# A nanobody against a RinA family regulator

The target was a phage transcriptional regulator of the RinA family from Methylomusa anaerophila, or possibly one domain of it.

Target sequence: MAVCIKKHRLSKNTFKYVEQEIRQYKNNLKELSRLKNDIILETPEKQEGRSNSVGNSTASKAVKISMDRKIIELEKIQKAIEKTYHRLCHDKQSIMEEYWQSRYTTAGLAYKLGVDERTIRRWKQYIVYSVAAELNYL

Starting nanobody, numbered sequentially along the chain: EVQLQESGGGLVQAGGSLRLSCAASGSISSDDPAGWYRQAPGKQREVVAVIYDDGDTKYVDSVKGRFTISRDNAKNTVYLQMNSLKPEDTAVYYCNVEIISFPPYDEWGKGTLVTVSS

Backbone model:
Amino acid sequence: MAVCIKKHRLSKNTFKYVEQEIRQYKNNLKELSRLKNDIILETPEKQEGRSNSVGNSTASKAVKISMDRKIIELEKIQKAIEKTYHRLCHDKQSIMEEYWQSRYTTAGLAYKLGVDERTIRRWKQYIVYSVAAELNYL
Amino acid sequence: EVQLQESGGGLVQAGGSLRLSCAASGSISSDDPAGWYRQAPGKQREVVAVIYDDGDTKYVDSVKGRFTISRDNAKNTVYLQMNSLKPEDTAVYYCNVEIISFPPYDEWGKGTLVTVSS
Repeated sequence: MAVCIKKHRLSKNTFKYVEQEIRQYKNNLKELSRLKNDIILETPEKQEGRSNSVGNSTASKAVKISMDRKIIELEKIQKAIEKTYHRLCHDKQSIMEEYWQSRYTTAGLAYKLGVDERTIRRWKQYIVYSVAAELNYL
Repeated sequence: EVQLQESGGGLVQAGGSLRLSCAASGSISSDDPAGWYRQAPGKQREVVAVIYDDGDTKYVDSVKGRFTISRDNAKNTVYLQMNSLKPEDTAVYYCNVEIISFPPYDEWGKGTLVTVSS
């Protein structure tokens, strides 16, 4: 029995925050790409007179990327969403792809999937809670 | 599935110009970042230029002012105009598109050789 169900409720604000992060998934991926490229393409810093102590500027930039707080934050959110996506059945994956990432309305998606709109709303709630769990909000 | 095919490489004298093209089969979105990378013999692959959905571009310092990345979404094609070529630009050039998906993944072309003779 899953006795831990319903012990942790999201506040209205946390629910909205997590849903917004799901909605912004594609934008967050573009921002992540831009942040990493900004580091990779910055002018190389002068290194102390060693040519190969930690490797080269590529290795130094990899360390910078791994330590950037915004990159870490976005990757944490990205990973939670991706992990949730892979656990979802096909119908719920369609919510992530078409409702949040595309412009399908609730009614349009309900029609496409052969379910009523209440079912779509219930599946959205399930997905938001699943992502919140991956982010340790529950 | 998206496949990328580069063209336009070849042998050119220093100071010359080449235009690389990268045609995509299948759907890519204007939202998907695109770029050109190169790999010289004995070196790691490096980013040369990137173009984002808002038209913003970034370049490695060694090519700024000489290379221009551009994108034609109607033709599903990314370009790299290379002017004032130097022997140091000799490399295999690869097209890249970061496909925004769950998870995101990189799609790479097979590469096109650019040789700049002195």

All the structures and binding outcomes here came from computation, and none was measured.

## Candidate 1

We begin with two replacements in the binder: proline 33 to isoleucine and phenylalanine 102 to serine. Pro33, in CDR1, only grazed the target's Ser33. Phe102, in CDR3, lay against the target's Tyr25, Ile81, Tyr85, Met96 and Gln101.

Predicted binding was far worse than that of the working design, still the starting sequence. No reliable complex emerged. Stripping a large ring from a mostly hydrophobic patch seemed the likelier cause, although the proline might have mattered too.

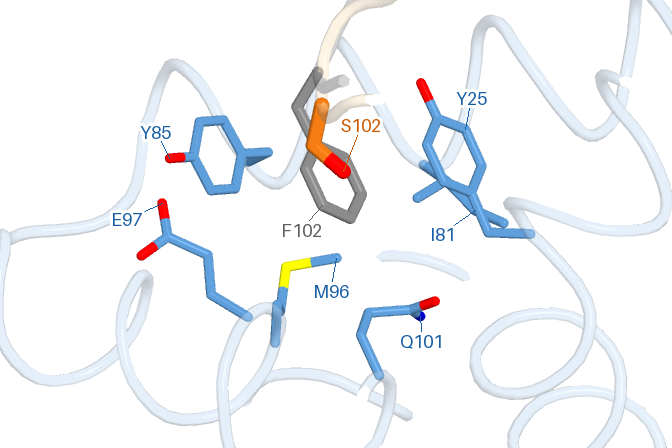
Phenylalanine 102 to serine near the target's Tyr25, Ile81, Tyr85 and Met96, with the old side chain gray, the new one orange and target residues blue. Only one of the repeated predictions is pictured each time, with dashes for its possible hydrogen bonds; the discussion ignores those that don't recur across predictions.

## Candidate 2

Next came tyrosine 52 to glycine and tyrosine 59 to valine, both in CDR2. Tyr52 rested on the target's Arg34 and hydrogen-bonded to its Asn37, while Tyr59 brushed the target's Leu41.

Relative to the working design, the pair greatly weakened the predicted association, and the binder could not be placed with confidence. Glycine offered neither a ring nor a hydroxyl, which plausibly hurt, but its effect could not be separated from the valine's.

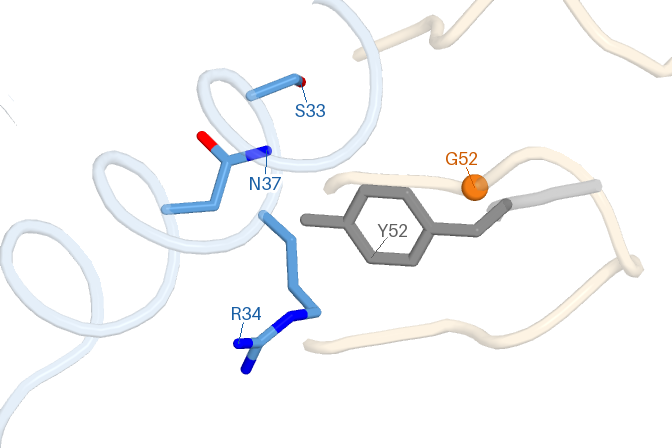
Tyrosine 52 to glycine, with the target's Ser33, Arg34 and Asn37.

## Candidate 3

This candidate combined valine 50 to glutamine with proline 103 to leucine. Val50, in CDR2, had marginal contact with the target's Asn37, and Pro103, in CDR3, leaned on the target's Glu82.

Judged against the working design, its modelled hold was much looser. There was no trustworthy structure to explain why. Both new side chains were larger, so crowding was one possibility.

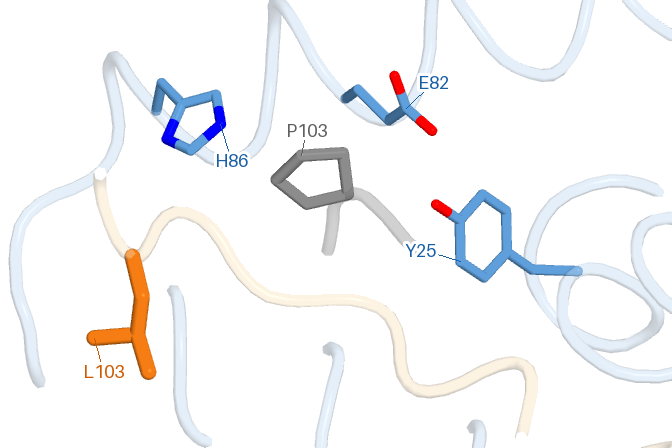
Proline 103 to leucine, overlaid on the working design's pose, with the target's Tyr25, Glu82 and His86.

## Candidate 4

Here a single CDR2 residue changed, lysine 58 to arginine. The lysine formed a salt bridge with the target's Asp38.

The prediction was a gain in affinity, and this became the working design. Arg58 kept the bridge and added packing against the target's Leu41, despite sitting near the like charge of the target's Arg34. Elsewhere, the binder's Pro33 settled against the target's Lys30, and the binder's Tyr52 gained hydrogen bonds to the target's Ser33. Arginine's longer reach and flat end may have let it engage the acid and the leucine together.

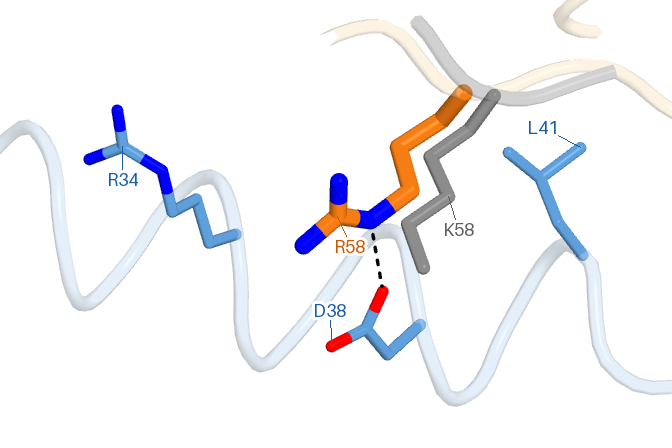
Lysine 58 to arginine, with the target's Arg34, Asp38 and Leu41.

## Candidate 5

Now to CDR3, with glutamate 98 to glutamine and proline 103 to asparagine. Glu98 hydrogen-bonded to the target's Ser33, and Pro103 sat against the target's Glu82.

Binding was predicted to be better than that of the working design, so both replacements were carried forward alongside Arg58. Gln98 preserved the hydrogen bond without the charge, and Asn103 lay against the target's His86. The binder's Phe102 now also reached the target's Glu97, while the binder's Pro104 picked up the target's Glu82. Losing a proline may have let the loop settle better, or shedding a charge may have helped. Neither replacement was tested alone.

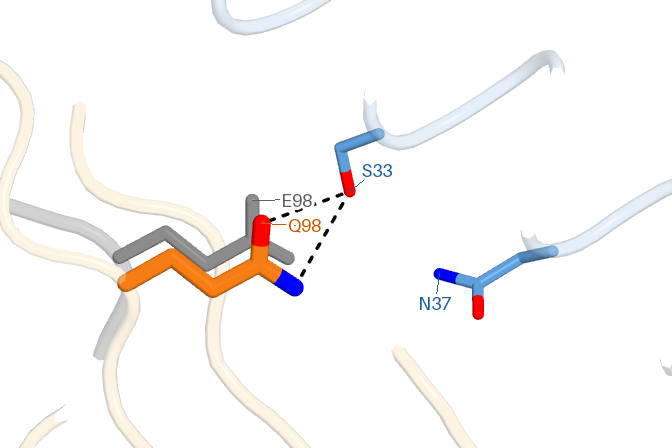
Glutamate 98 to glutamine, with the target's Ser33 and Asn37.

## Candidate 6

The next replacement was phenylalanine 102 to asparagine. By now the ring contacted the target's Tyr25, Ile81, Tyr85, Met96, Glu97 and Gln101, and the residue's backbone hydrogen-bonded to the target's His86.

Relative to the working design, this sharply weakened the computed association and left no dependable pose. Notice that nothing else had changed. A small polar amide presumably could not cover the patch as the ring had.

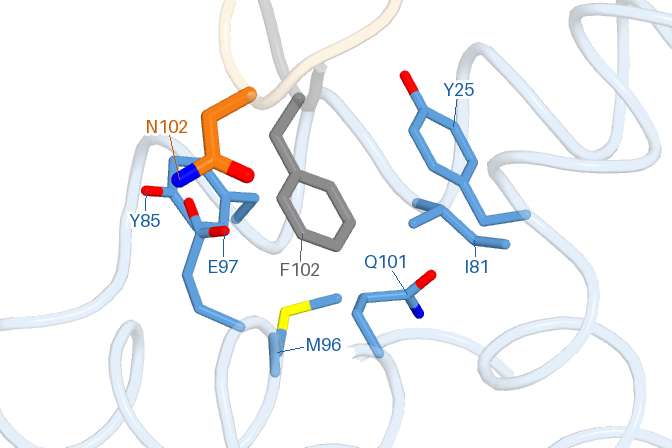
Phenylalanine 102 to asparagine, overlaid on the working design's pose, with the target's Tyr25, Ile81, Tyr85 and Met96.

## Candidate 7

Back in CDR2, we come to tyrosine 59 to leucine. The tyrosine made only glancing contact with the target's Leu41.

The predicted hold was neither firmer nor looser than the working design's, and Tyr59 stayed. Leucine skimmed the same residue, suggesting that the ring contributed little to the interface. That pointed, tentatively, toward Tyr52 as the important loss in candidate 2.

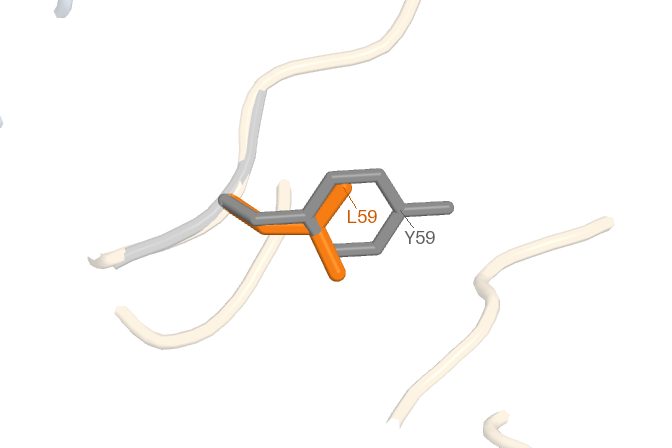
Tyrosine 59 to leucine, with no target residue close enough to be drawn.

## Candidate 8

Two CDR3 neighbors changed together: serine 101 to isoleucine and phenylalanine 102 to threonine. Ser101 made a backbone hydrogen bond to the target's Tyr25, and Phe102 covered the patch around the target's Tyr85 and Met96.

The calculation gave a large loss in affinity and no convincing complex. Given candidate 6, losing the ring could have been enough, so we learned little about the isoleucine.

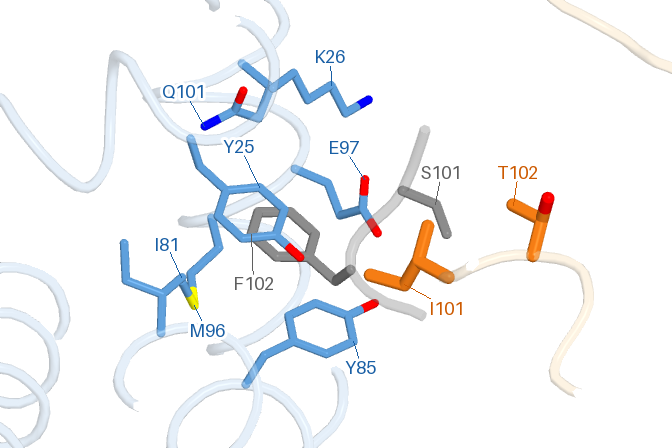
Serine 101 to isoleucine and phenylalanine 102 to threonine, overlaid on the working design's pose, with the target's Tyr25, Lys26, Tyr85 and Met96.

## Candidate 9

Position 101 then changed alone, serine 101 to glutamate. The serine's contact with the target's Tyr25 was that backbone hydrogen bond.

Predicted binding was far worse than that of the working design. The backbone bond survived, yet the binder's Asp31 lost its salt bridge to the target's Lys30, and the binder's Tyr52 lost its hydrogen bonds to the target's Ser33. A longer, charged side chain may have shifted the binder's seating, but the contacts did not clearly explain so large a drop.

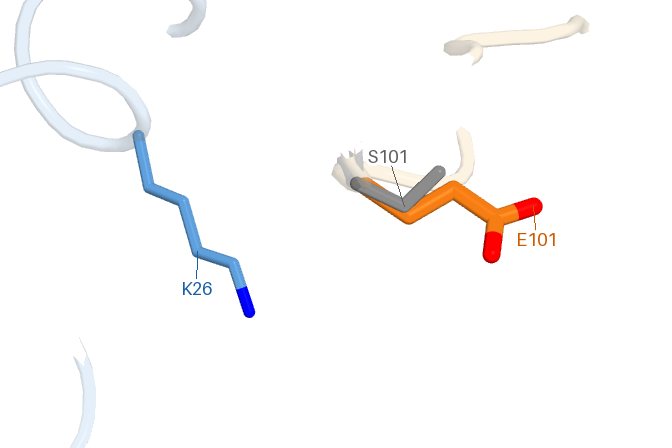
Serine 101 to glutamate, with the target's Lys26.

## Candidate 10

This one paired valine 50 to asparagine with asparagine 103 to aspartate. Val50 scarcely reached the target's Asn37, and Asn103 rested on the target's His86.

Relative to the working design, the pair weakened the predicted association. Asn50 did make a hydrogen bond to the target's Asn37, and Asp103 stayed against the histidine, but the binder's Tyr52 again lost its bonds to the target's Ser33. Burying a polar group at 50, or placing an acid near the target's Glu82, might have cost more than the new bond returned.

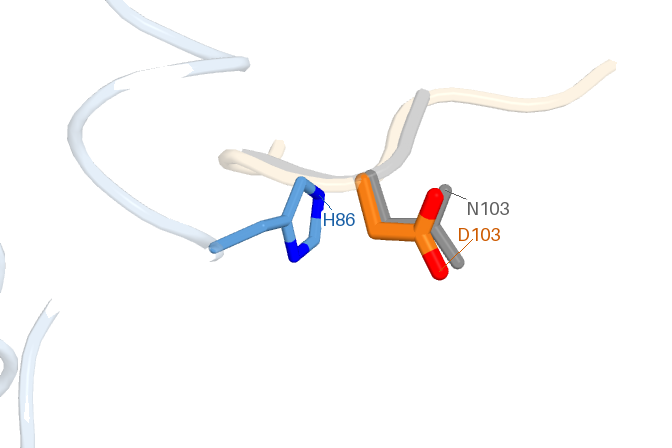
Asparagine 103 to aspartate, with the target's His86.

## Candidate 11

Next was a reversal, arginine 58 to lysine. Arg58 bridged to the target's Asp38, touched its Leu41 and lay near its Arg34.

Judged against the working design, the modelled hold was about equally firm, and arginine was retained. Lysine kept the salt bridge, while both the leucine contact and the close approach of like charges disappeared. This tempered the lesson of candidate 4: with the new CDR3, either positive side chain seemed adequate.

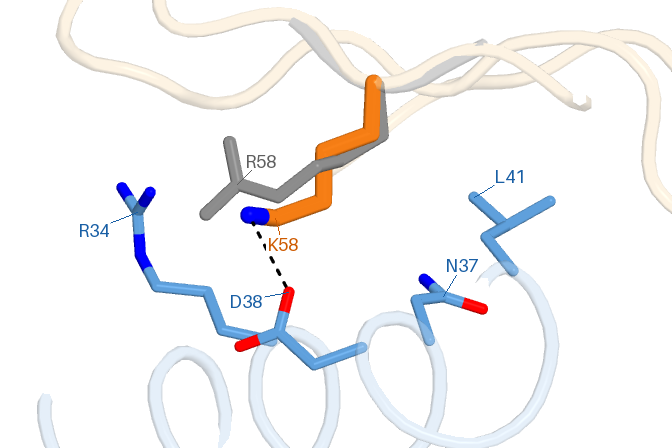
Arginine 58 to lysine, with the target's Arg34, Asn37, Asp38 and Leu41.

## Candidate 12

Here the replacements were aspartate 31 to threonine, in CDR1, and aspartate 54 to serine, in CDR2. These acids formed salt bridges with the target's Lys30 and Arg34, respectively.

The prediction was essentially no change in affinity, and neither was adopted. Thr31 had no lasting contact, Ser54 hydrogen-bonded to the target's Arg34, and the binder's Asp32 came against the target's Lys30. Neighboring acids, such as the binder's Asp53, probably covered for the missing charges. The binder's Tyr52 also let go of the target's Ser33, so that loss alone was a poor explanation for the earlier declines.

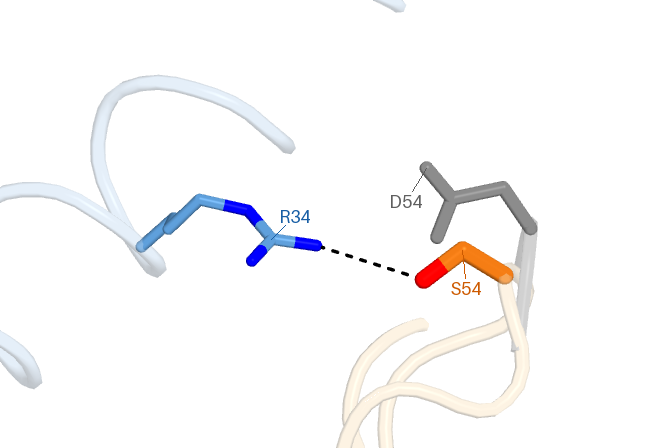
Aspartate 54 to serine, with the target's Arg34.

## Candidate 13

We return to CDR3 for phenylalanine 102 to methionine. The ring spanned the target's patch from Tyr25 and Ile81 to Glu97 and Gln101.

Binding was computed to be worse than that of the working design. Methionine still touched the target's Tyr25, Tyr85 and Met96, but missed its Ile81, Glu97 and Gln101 and lost the backbone bond to its His86. The binder's Tyr52 also lost its bonds to the target's Ser33. A flexible hydrophobic chain apparently replaced only part of a broad, flat ring.

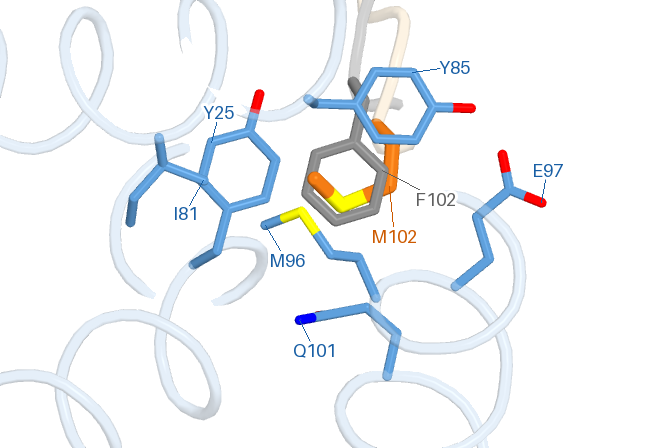
Phenylalanine 102 to methionine, with the target's Tyr25, Ile81, Tyr85, Met96, Glu97 and Gln101.

## Candidate 14

The same residue, on the same patch, then went from phenylalanine 102 to leucine.

Relative to the working design, this weakened the modelled association. Leucine reached the target's Tyr25, Tyr85, Met96 and Glu97, but not its Ile81 or Gln101. The backbone bond to the target's His86 went, although the binder's Asn103 traded packing for a hydrogen bond to that histidine. The binder's Tyr52 again lost its bonds to the target's Ser33. As with methionine, hydrophobicity seemed to preserve the pose, while a full fit needed the ring's shape.

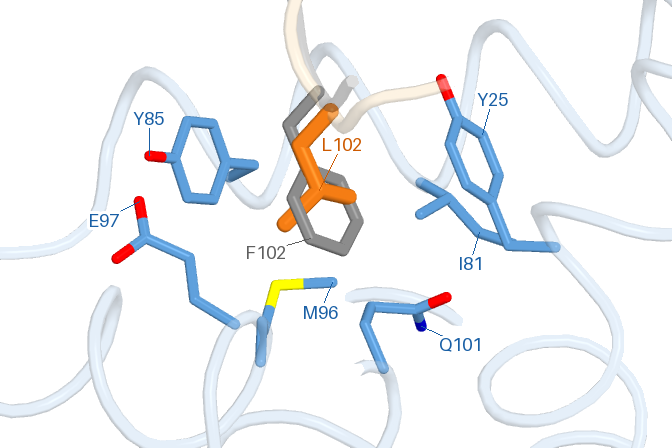
Leucine replacing phenylalanine 102, with the target's Tyr25, Ile81, Tyr85, Met96, Glu97 and Gln101.

## Candidate 15

This candidate joined phenylalanine 102 to serine with proline 104 to arginine. Beside Phe102 on its patch, Pro104 nestled against the target's Leu29 and Glu82.

Its predicted hold was far looser than the working design's, with no credible pose. Arginine might in principle have paired with the glutamate, but nothing suggested a rescue. Every candidate with a small polar residue at 102 had fared this way, so the proline's own importance remained unclear.

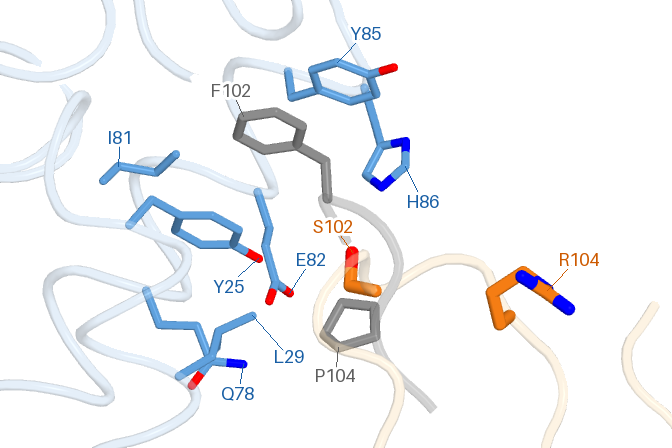
Phenylalanine 102 to serine and proline 104 to arginine, overlaid on the working design's pose, with the target's Tyr25, Leu29, Glu82 and Tyr85.

## Candidate 16

Now consider arginine 58 to tyrosine. The arginine paired with the target's Asp38 and lay against its Leu41.

The computed result was a steep loss in affinity, and the binder found no well-defined position. Lysine had served here and tyrosine had not, which suggested a need for positive charge opposite the aspartate. The rigid ring may also have fitted poorly.

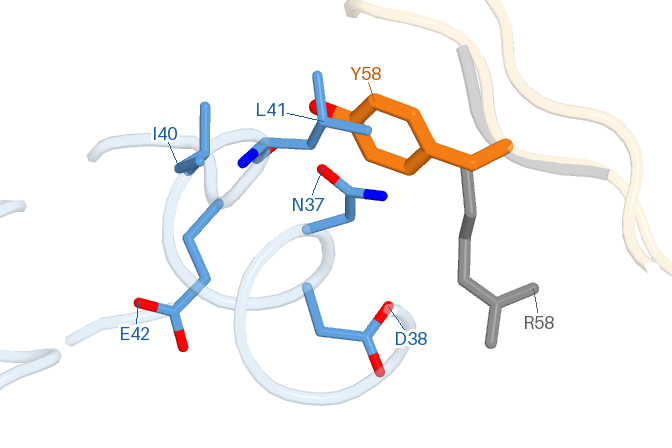
Arginine 58 to tyrosine, overlaid on the working design's pose, with the target's Asn37, Asp38 and Leu41.

## Candidate 17

In CDR1, the replacement was aspartate 31 to asparagine. The aspartate was salt-bridged to the target's Lys30.

Predicted binding was on par with that of the working design, which stayed unchanged. The neutral amide only brushed the lysine. Together with candidate 12, this suggested a dispensable bridge, perhaps because water competed for it or the binder's Asp53 already served that lysine.

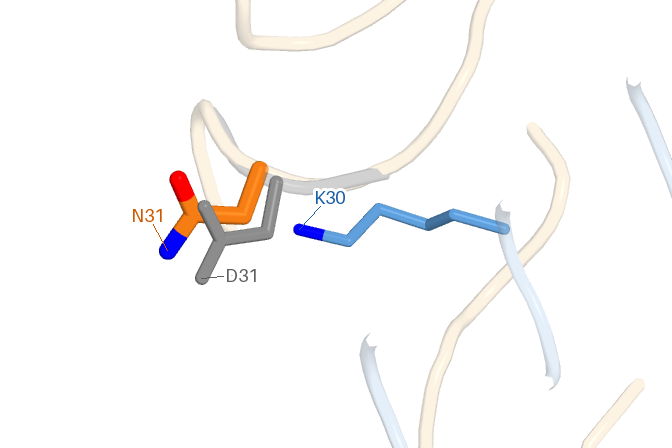
Aspartate 31 to asparagine, with the target's Lys30.

## Candidate 18

This candidate carried isoleucine 100 to arginine and phenylalanine 102 to tyrosine, both in CDR3. Ile100 lay along the target's Lys26, Leu29 and Lys30, and Phe102 occupied its usual patch.

Relative to the working design, the pair did not appreciably alter the predicted association, and it was not kept. Tyr102 preserved all the ring's contacts and added hydrogen bonds to the target's Gln101 and Met96 backbone. Arg100 touched the target's Lys26 and Leu29 and bonded to the Lys26 backbone, but brought its charge close to the target's Lys30.

The binder's Tyr52 gained contacts with the target's Lys30 and Arg34 backbone. Meanwhile, the binder's Asp31 and Asp53 lost their bridges to the target's Lys30 and Arg34, respectively, and the binder's Asn103 left the target's His86. Gains and losses may have cancelled.

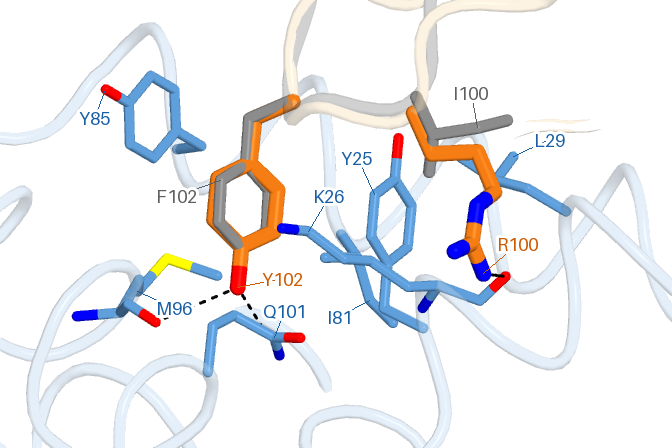
Isoleucine 100 to arginine and phenylalanine 102 to tyrosine, with the target's Tyr25, Lys26, Leu29, Tyr85, Met96 and Gln101.

## The final design and what the target wants

The best design was candidate 5, carrying lysine 58 to arginine, glutamate 98 to glutamine and proline 103 to asparagine. It was predicted to bind far better than the starting nanobody, with a confidently modelled interface.

Final sequence: EVQLQESGGGLVQAGGSLRLSCAASGSISSDDPAGWYRQAPGKQREVVAVIYDDGDTRYVDSVKGRFTISRDNAKNTVYLQMNSLKPEDTAVYYCNVQIISFNPYDEWGKGTLVTVSS

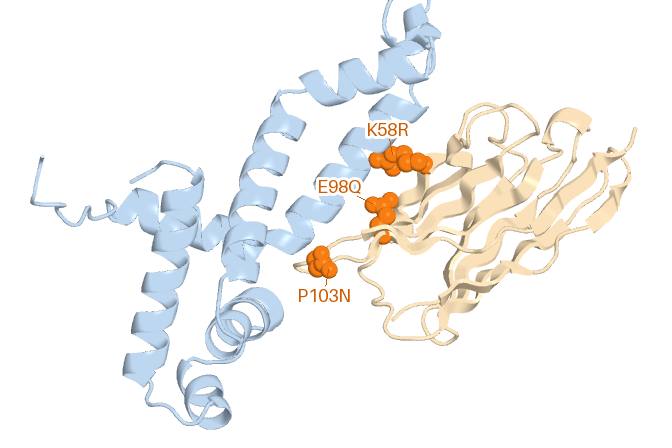
The whole final complex, with the target pale blue, the binder pale orange and the side chains that differ from the start as orange spheres.

So what did the predictions favor? Above all, they favored an aromatic ring at binder position 102, against the target's Tyr25, Ile81, Tyr85 and Met96. Phenylalanine suited it, and tyrosine appeared compatible, though it was tried only in a pair. They also favored arginine or lysine at 58, facing the target's Asp38.

Around those anchors, they favored the binder's Gln98 and Asn103 together, against the target's Ser33 and His86, and its small Ser101. Keeping the binder's Tyr52 against the target's Arg34 and Asn37 looked prudent, as did keeping Val50, although both were changed only in pairs. Binder acids complemented the target's Lys30 and Arg34, but those at 31 and 54 seemed expendable, and position 59 accepted leucine.

What the predictions most clearly argued against was a small polar residue at binder position 102, tyrosine at 58 or glutamate at 101. Even methionine or leucine at 102 fell short of the ring.